# Mutating a minibinder against DarP

Target, the dual-action ribosomal maturation protein DarP from Pseudomonadota: MKSPPFHHTTPHAADASSADDAGPSKSQLKREMQALQDLGERLAALPNHRIDLLDVPAALRDALRELSRIHAHEGRRRHAQYIGKLMRKVDPEPLRQALLDATGENREAVARMHLLEDWRTRLLQGDDALTAFMQEHPHADAQALRQLVRATRAEQAAGKPPRQYRALYQTLKTLLEPQDDEPDDL

Starting design, a 93-residue minibinder: QLFTPEEMLDSPSFDALLQFHELWQADPDFMSAEQMKEFFERVFDEGREHYKNLEDAFMYMLRNNAEAFKDDFDKNGIDFDSLFDKMEEAYNQ

Folding the sequences together gives this model.
């Protein structure tokens, strides 16, 4: 799956689970060990607050948190191998599930980011987009939004730094959020 | 709530990407162009190696803001077109 340019983790799990082989071959064991290291690397890429929620020994938790602080390529490779060694001592299935759950939550946040960028692009491309936006968000201040769109177009036409372009995103983000949240409510 | 540039570089993740995007929209100078290049490279590599949807999210952001990023990078002596072309070529493989 992750061939030479993608270093990774789609070994043929069916080969590892074959009962007729009287146990896995040396090649199968090496693939399984690499899969554990790869899972560990994926877990280390989670934000620290998600790593802290993992039900793992402190040594593994600390090793996972440390990987992101190692910037030298060879140091990261060696530390990932150490994580893989620690991963052999835990049940990987709850950790795979935690990774899937985190990925699902990130998909919703990413979809929101893309929605905001798509609206900004549409609004800048044509005046019909504002009408469509107001149909979906009738409480928005149409005059203010139109002025910001026009200011952004003028900025772009003049070759100016994209300050209004960025402000338009922030305005859309505010308009499409349900309410301002207190920092600790989320 | 705000991540520092160093925290984003240390943890190239969905949370880091989303926070980068929000901070860059508010004040692109929160991170130097050199740091931004390093962040893009780390997030792209992490997405390619471990999280396809992070790779997708990064490329979507990069494409939709390419001209604004080019402005930020080029004025600071970093060839954005070369960086973008390398990432897009890798992504499409």
């Amino acid at each position: 799956m992750k061939s030479p340019p993608f270093h990774h983790t789609t070994p043929h799990a069916a080969d590892a689970s074959s009962a007729d082989d009287a146990g896995p071959s040396k090649s199968q064991l090496k693939r399984e060990m690499q899969a554990l290291q790869d899972l560990g690397e994926r877990l280390a890429a989670l934000p620290n607050h998600r790593i802290d929620l993992l039900d793992v020994p402190a040594a593994l938790r600390d090793a996972l948190r440390e990987l992101s602080r190692i910037h030298a390529h060879e140091g990261r490779r060696r530390h990932a191998q150490y994580i893989g060694k620690l991963m052999r001592k835990v049940d990987p299935e709850p950790l795979r599930q935690a990774l899937l759950d985190a990925t699902g939550e990130n998909r919703e946040a990413v979809a929101r980011m893309h929605l905001l960028e798509d609206w900004r692009t549409r609004l800048l491309q044509g005046d019909d987009a504002l009408t469509a936006f107001m149909q979906e968000h009738p409480h928005a201040d149409a005059q203010a939004l139109r002025q910001l769109v026009r200011a952004t177009r003028a900025e772009q036409a003049a070759g100016k730094p994209p300050r209004q372009y960025r402000a338009l995103y922030q305005t859309l983000k505010t308009l499409l959020e349900p309410q301002d949240d207190e920092p600790d409510d989320l | 709530q705000l991540f520092t540039p160093e925290e984003m570089l240390d943890s190239p993740s969905f949370d880091a990407l989303l926070q980068f995007h929000e901070l860059w929209q508010a004040d692109p100078d929160f991170m130097s162009a050199e740091q931004m290049k390093e962040f893009f490279e780390r997030v792209f590599d992490e997405g390619r190696e471990h999280y396809k949807n992070l790779e997708d999210a990064f490329m979507y952001m990069l494409r939709n803001n390419a001209e604004a990023f080019k402005d930020d990078f080029d004025k600071n002596g970093i060839d954005f077109d070369s960086l973008f072309d390398k990432m897009e070529e890798a992504y499409n493989q």

The site on DarP is mostly helical. Binder helices 2 and 4 lie against target A109, V110 and M113 and the more polar H114, E117 and R120, and extend to target Y165, R166 and Y169. The binder also meets the target around P47 and H49.

Every structure and binding outcome here is computed, not measured. Each trial mutates the template, meaning the best design so far, and is compared with it.

## Trial 1: S13W

Binder S13, in the loop before helix 2, rests against target P47. With tryptophan here the design ranks lower, and S13 stays. No reliable binding pose emerges, so crowding by the large indole ring is only a possible explanation.

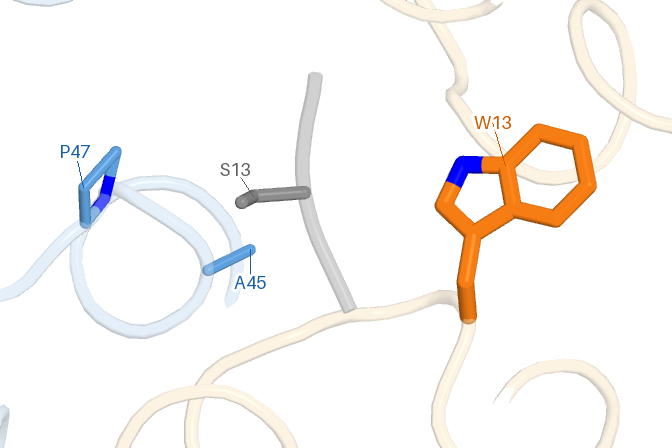
S13W laid onto the template's pose near target A45 and P47, with the old side chain gray, the new one orange and target residues blue. In every panel, a dashed line is a polar contact in that particular model; the text counts only contacts that most of the models share.

## Trial 2: Y60F

Binder Y60, on helix 4, lies against target H114 and hydrogen-bonds to D118. Removing its hydroxyl is predicted to boost binding greatly, and the variant becomes the template.

F60 contacts target M113, H114 and E117, while binder E22 gains contact with target Y169. The ring probably settles better without a hydroxyl that must shed water and find a partner, outweighing the lost hydrogen bond.

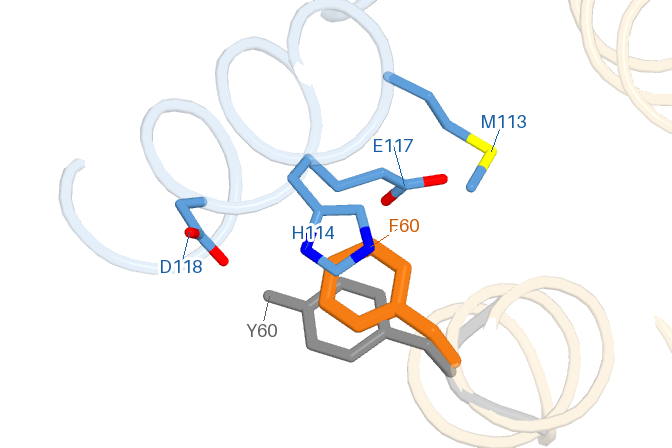
Y60F, with the old binder laid onto the new pose, beside target M113, H114, E117 and D118.

## Trial 3: H21K, F60Y, A68D

Binder H21, on helix 2, touches target M113 and hydrogen-bonds to E117 and Y169. On helix 4, F60 contacts target M113, H114 and E117, and A68 sits against target P162 and Y165. The combination is far inferior by the score and is dropped.

The complex cannot be modelled with confidence. F60Y reverses the previous gain, and the other mutations put charges at packed positions, but their separate costs are unknown.

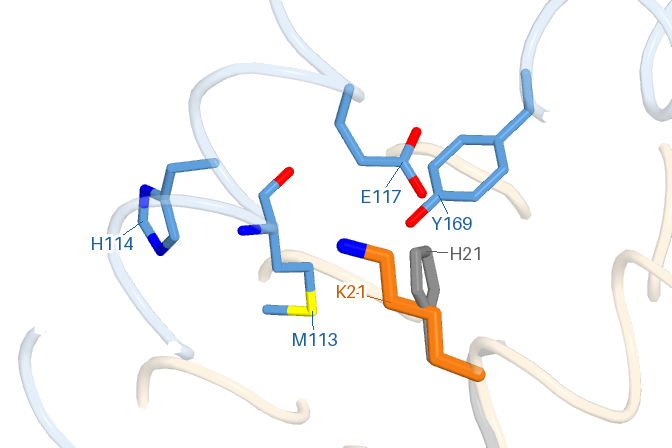
H21K laid onto the template's pose, with target M113, H114, E117 and Y169.

## Trial 4: F14L

Binder F14, early in helix 2, contacts target N106 and V110. Predicted affinity increases with leucine, which is carried forward.

L14 keeps the same partners, and hydrogen bonds appear from binder D15 to target N106 and from binder Q25 to target E117. The smaller hydrophobic side chain may let the helix seat more closely.

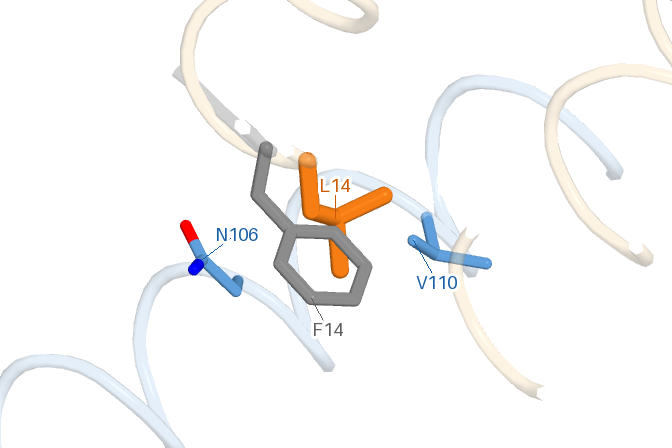
F14L beside target N106 and V110.

## Trial 5: N64A

Binder N64, on helix 4, touches target E117 and has a backbone hydrogen bond to Y165. The alanine variant ranks about level with the template, which is retained. A64 preserves both interactions, suggesting that the amide side chain adds little.

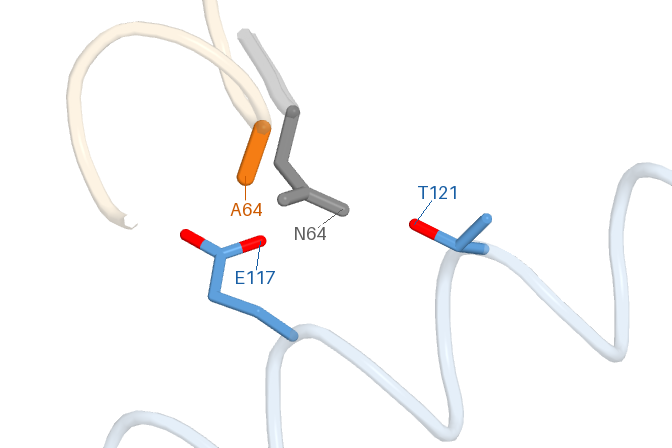
N64A with target E117 and T121.

## Trial 6: Q1D

Q1, at the binder's N-terminus, leans on target H49. Predicted affinity is essentially unchanged by aspartate, and Q1 stays. D1 has no persistent partner on the target, so this terminal contact seems to be worth little.

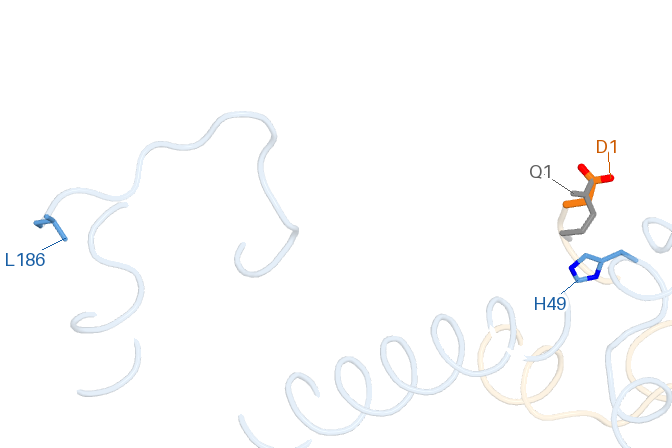
Q1D with target H49 and L186.

## Trial 7: D15S

Binder D15, on helix 2, touches target P47, forms a salt bridge with R50 and hydrogen-bonds to N106. Serine is computed to be roughly neutral and is not adopted. S15 keeps the contacts with target P47 and N106 without the salt bridge, which appears dispensable in this template.

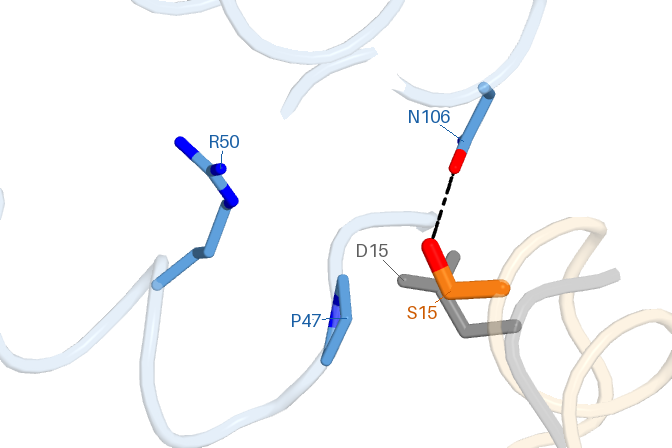
D15S among target P47, R50 and N106.

## Trial 8: L2Q, N65E, D71M

Binder loop residue L2 makes no lasting target contact. On helix 4, N65 hydrogen-bonds to target E117, R120 and Y165, and D71 touches target P162. Together the mutations are predicted to diminish binding, and none is kept.

Q2 remains free of the target, M71 meets target K160, and binder D72 loses its salt bridge to target R166. E65 pairs with target R120 but also sits close to the negative E117. Repulsion there is a plausible cost, though it is not tested alone.

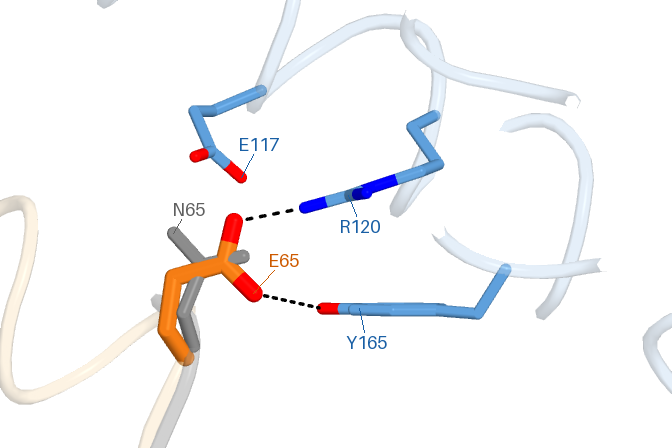
N65E with target E117, R120 and Y165.

## Trial 9: M61V

Binder M61, on helix 4, only grazes target M113. Valine is about equal by the score, so the template stands. V61 makes fuller contact with that methionine, without an evident benefit.

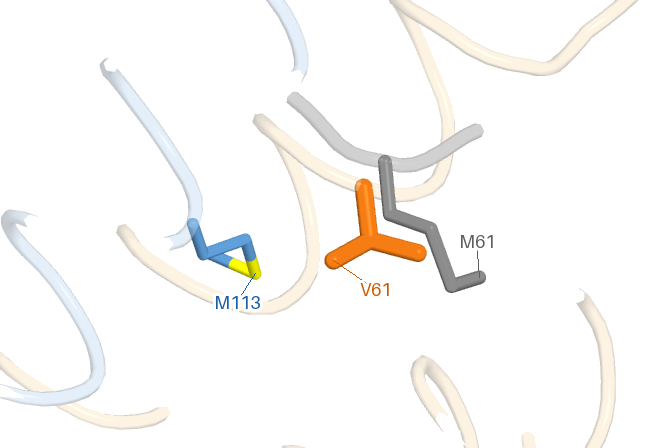
M61V next to target M113.

## Trial 10: W24S, A26Y, N65Y

On binder helix 2, W24 lies against target R166 and A26 brushes target Q170. Binder N65 hydrogen-bonds to target E117, R120 and Y165. This variant ranks far lower and is set aside.

The pose shifts. Y26 contacts target Q170, but S24 hardly reaches target R166 and Y65 has no stable partner. Binder H21 and Q25 lose hydrogen bonds to target Y169 and E117, respectively, and binder Q1 leaves target H49. Tyrosine may be too bulky for the polar niche at position 65, although either accompanying mutation could contribute.

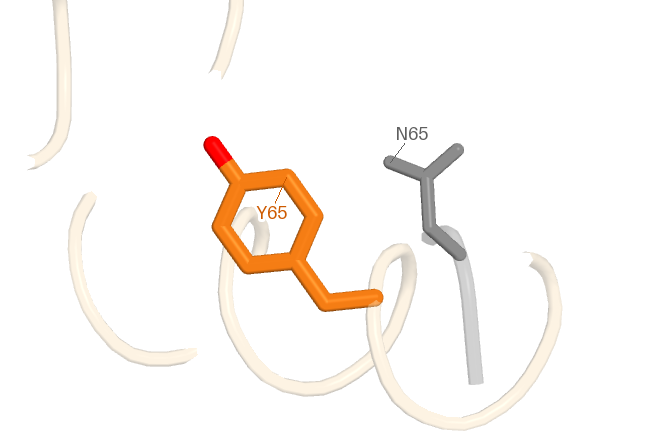
N65Y, with the old binder laid onto the new pose and no target residue near enough to draw.

## Trial 11: F3M, D15E, D71Y

Binder loop residue F3 contacts target P47 and H49. Binder D15 engages target P47, R50 and N106, and binder D71 touches target P162. The set is computed to be favorable, and all three mutations enter the template.

M3 keeps the same partners. E15 retains target P47 and the R50 salt bridge, lies along R50, and hydrogen-bonds to H49 in place of N106. Y71 spreads over the target loop of K160, P161 and P162. Binder S11 gains packing and a hydrogen bond at target N48, while binder H21 loses its hydrogen bond to target Y169. Glutamate's longer reach and an aromatic ring against prolines could both help, but the credit cannot be divided.

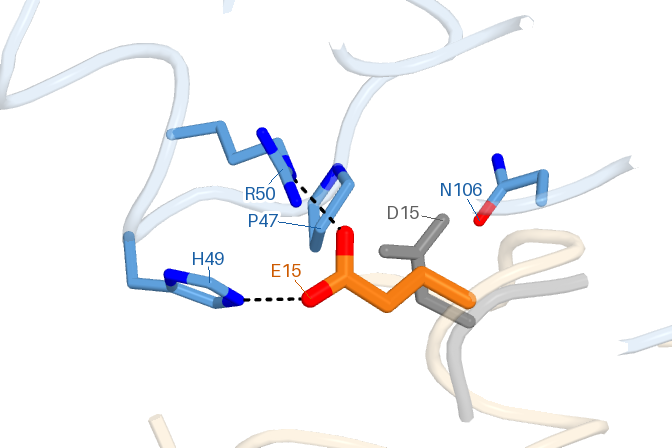
D15E with target P47, H49, R50 and N106.

## Trial 12: D10N

Binder D10, on helix 1, hydrogen-bonds to target N48 and forms a salt bridge with R69. Predicted affinity decreases with asparagine, so D10 stays.

N10 only skims both partners, and binder Q1 and E49 lose their respective contacts with target H49 and H73. Since asparagine is nearly the same size, the missing charge is the likely cause.

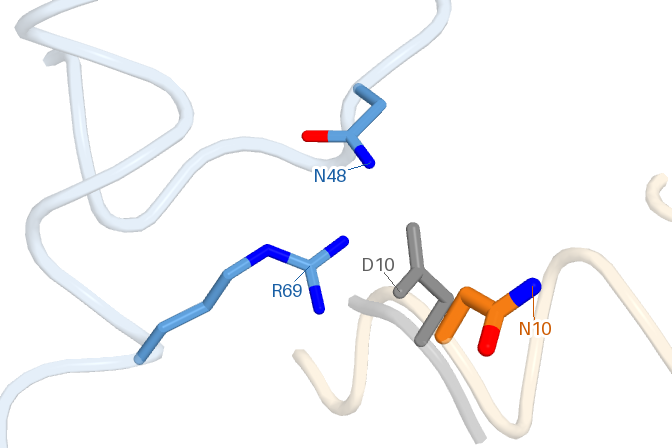
D10N beside target N48 and R69.

## Trial 13: D10H

Histidine now replaces binder D10, the partner of target N48 and R69. The variant is inferior by the score and is not kept.

H10 makes no sustained target contact. Binder S11 loses its packing against target N48, and binder Y51 its hydrogen bond to target R76. A largely neutral ring is presumably a poor substitute for a carboxylate facing arginine.

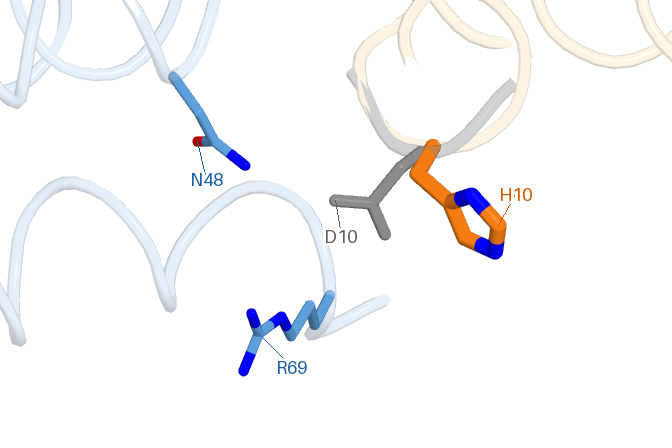
D10H with target N48 and R69.

## Trial 14: Q1S, W24T, R42N

Binder Q1 contacts target H49, binder W24 now only grazes target R166, and R42 on binder helix 3 has no regular target partner. The combination is computed to be unfavorable, leaving the template unchanged.

S1 makes only faint contact with target H49, T24 has a backbone hydrogen bond to target R166, and N42 remains unengaged. Binder M3 loses target P47, and binder S11 loses target N48. This loosening may explain the result, but the contacts do not show which mutation causes it.

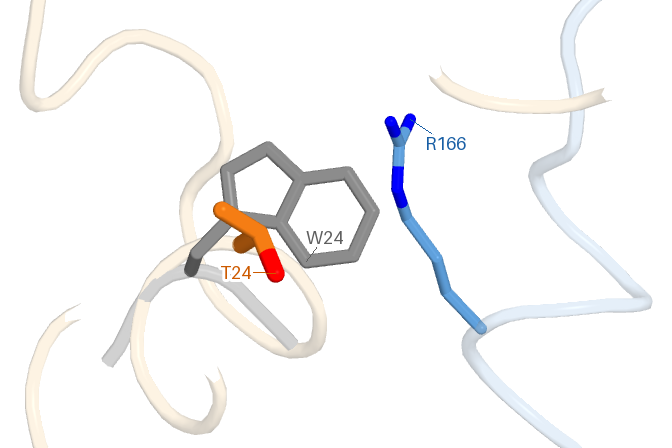
W24T near target R166.

## Trial 15: S11V, S13A, F60L

Binder loop residue S11 lies against target P47 and N48 and hydrogen-bonds to the N48 backbone. Binder S13 brushes target A45 and P47, and binder F60 contacts target M113, H114 and E117. Predicted affinity decreases sharply, and the mutations are discarded.

V11 and A13 hold no target contact, and L60 keeps only target H114. Binder P12 now meets target A45, L46 and P47, while binder Q1 and M3 lose their contacts. Valine lacks serine's hydroxyl and leucine lacks a broad flat ring, so both regions may suffer.

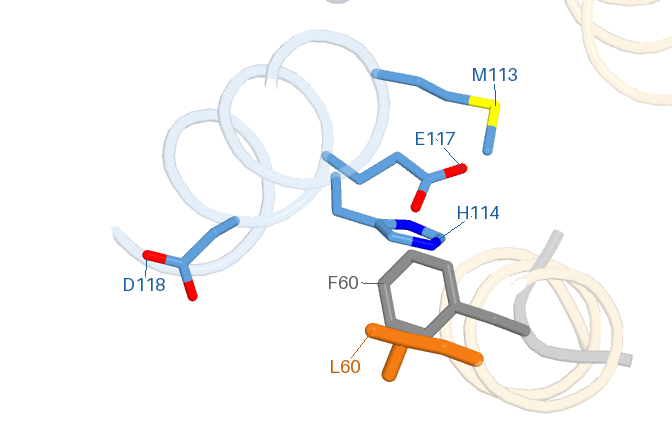
F60L with target M113, H114, E117 and D118.

## Trial 16: D10G

Glycine removes the side chain that binder D10 offers to target N48 and R69. The variant ranks lower, and D10 is retained.

G10 just brushes target S68, and binder S11 no longer nestles against target N48. Glycine may also weaken helix 1, but the loss shared by all three replacements is the negative charge.

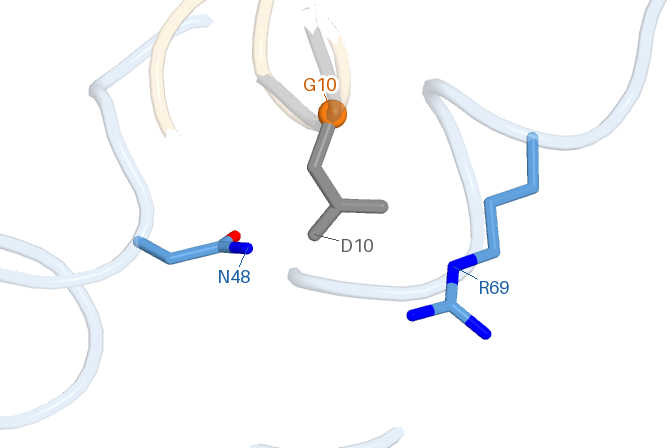
D10G near target N48 and R69.

## The final design

The best design is that of trial 11. It carries F3M, F14L, D15E, Y60F and D71Y, ranks far higher than the start, and has a confidently predicted interface.

Final sequence: QLMTPEEMLDSPSLEALLQFHELWQADPDFMSAEQMKEFFERVFDEGREHYKNLEDAFMFMLRNNAEAFKYDFDKNGIDFDSLFDKMEEAYNQ

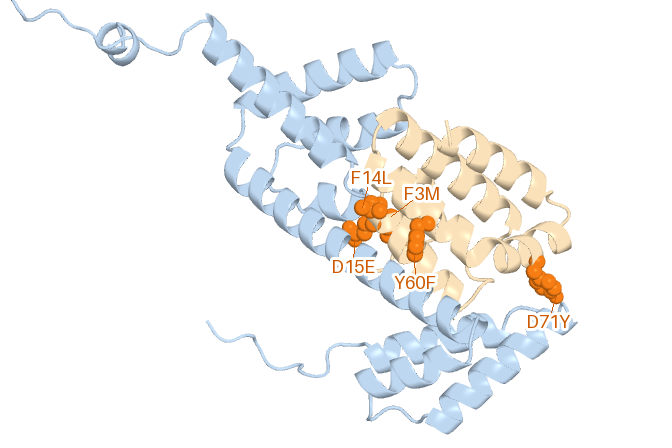
The final complex, with DarP pale blue, the binder pale orange and side chains that differ from the start as orange spheres.

## What DarP wants from a binder

The predictions favor well-fitted hydrophobic side chains along the target helix from N106 to E117: phenylalanine over tyrosine at binder position 60, and leucine over phenylalanine at 14. They also favor aspartate at 10, facing target N48 and R69. Single mutations support each of these preferences.

Combined mutations give less direct support for binder M3, S11 and E15 around target P47 to R50, and for binder Y71 against the target's K160 to P162 loop. The same holds for binder H21 and N65 as hydrogen-bond partners of target E117, and for a small residue at binder position 68. Binder L18, E22 and Q25 also line the modelled interface but are untested, while positions 1, 61 and 64 tolerate the single mutations tried, as does 15.

The predictions argue against removing the charge at binder position 10 or placing tryptophan at 13. More tentatively, they disfavor leucine at 60, an acidic or bulky residue at 65, small polar residues at 24, and new charges at 21 and 68.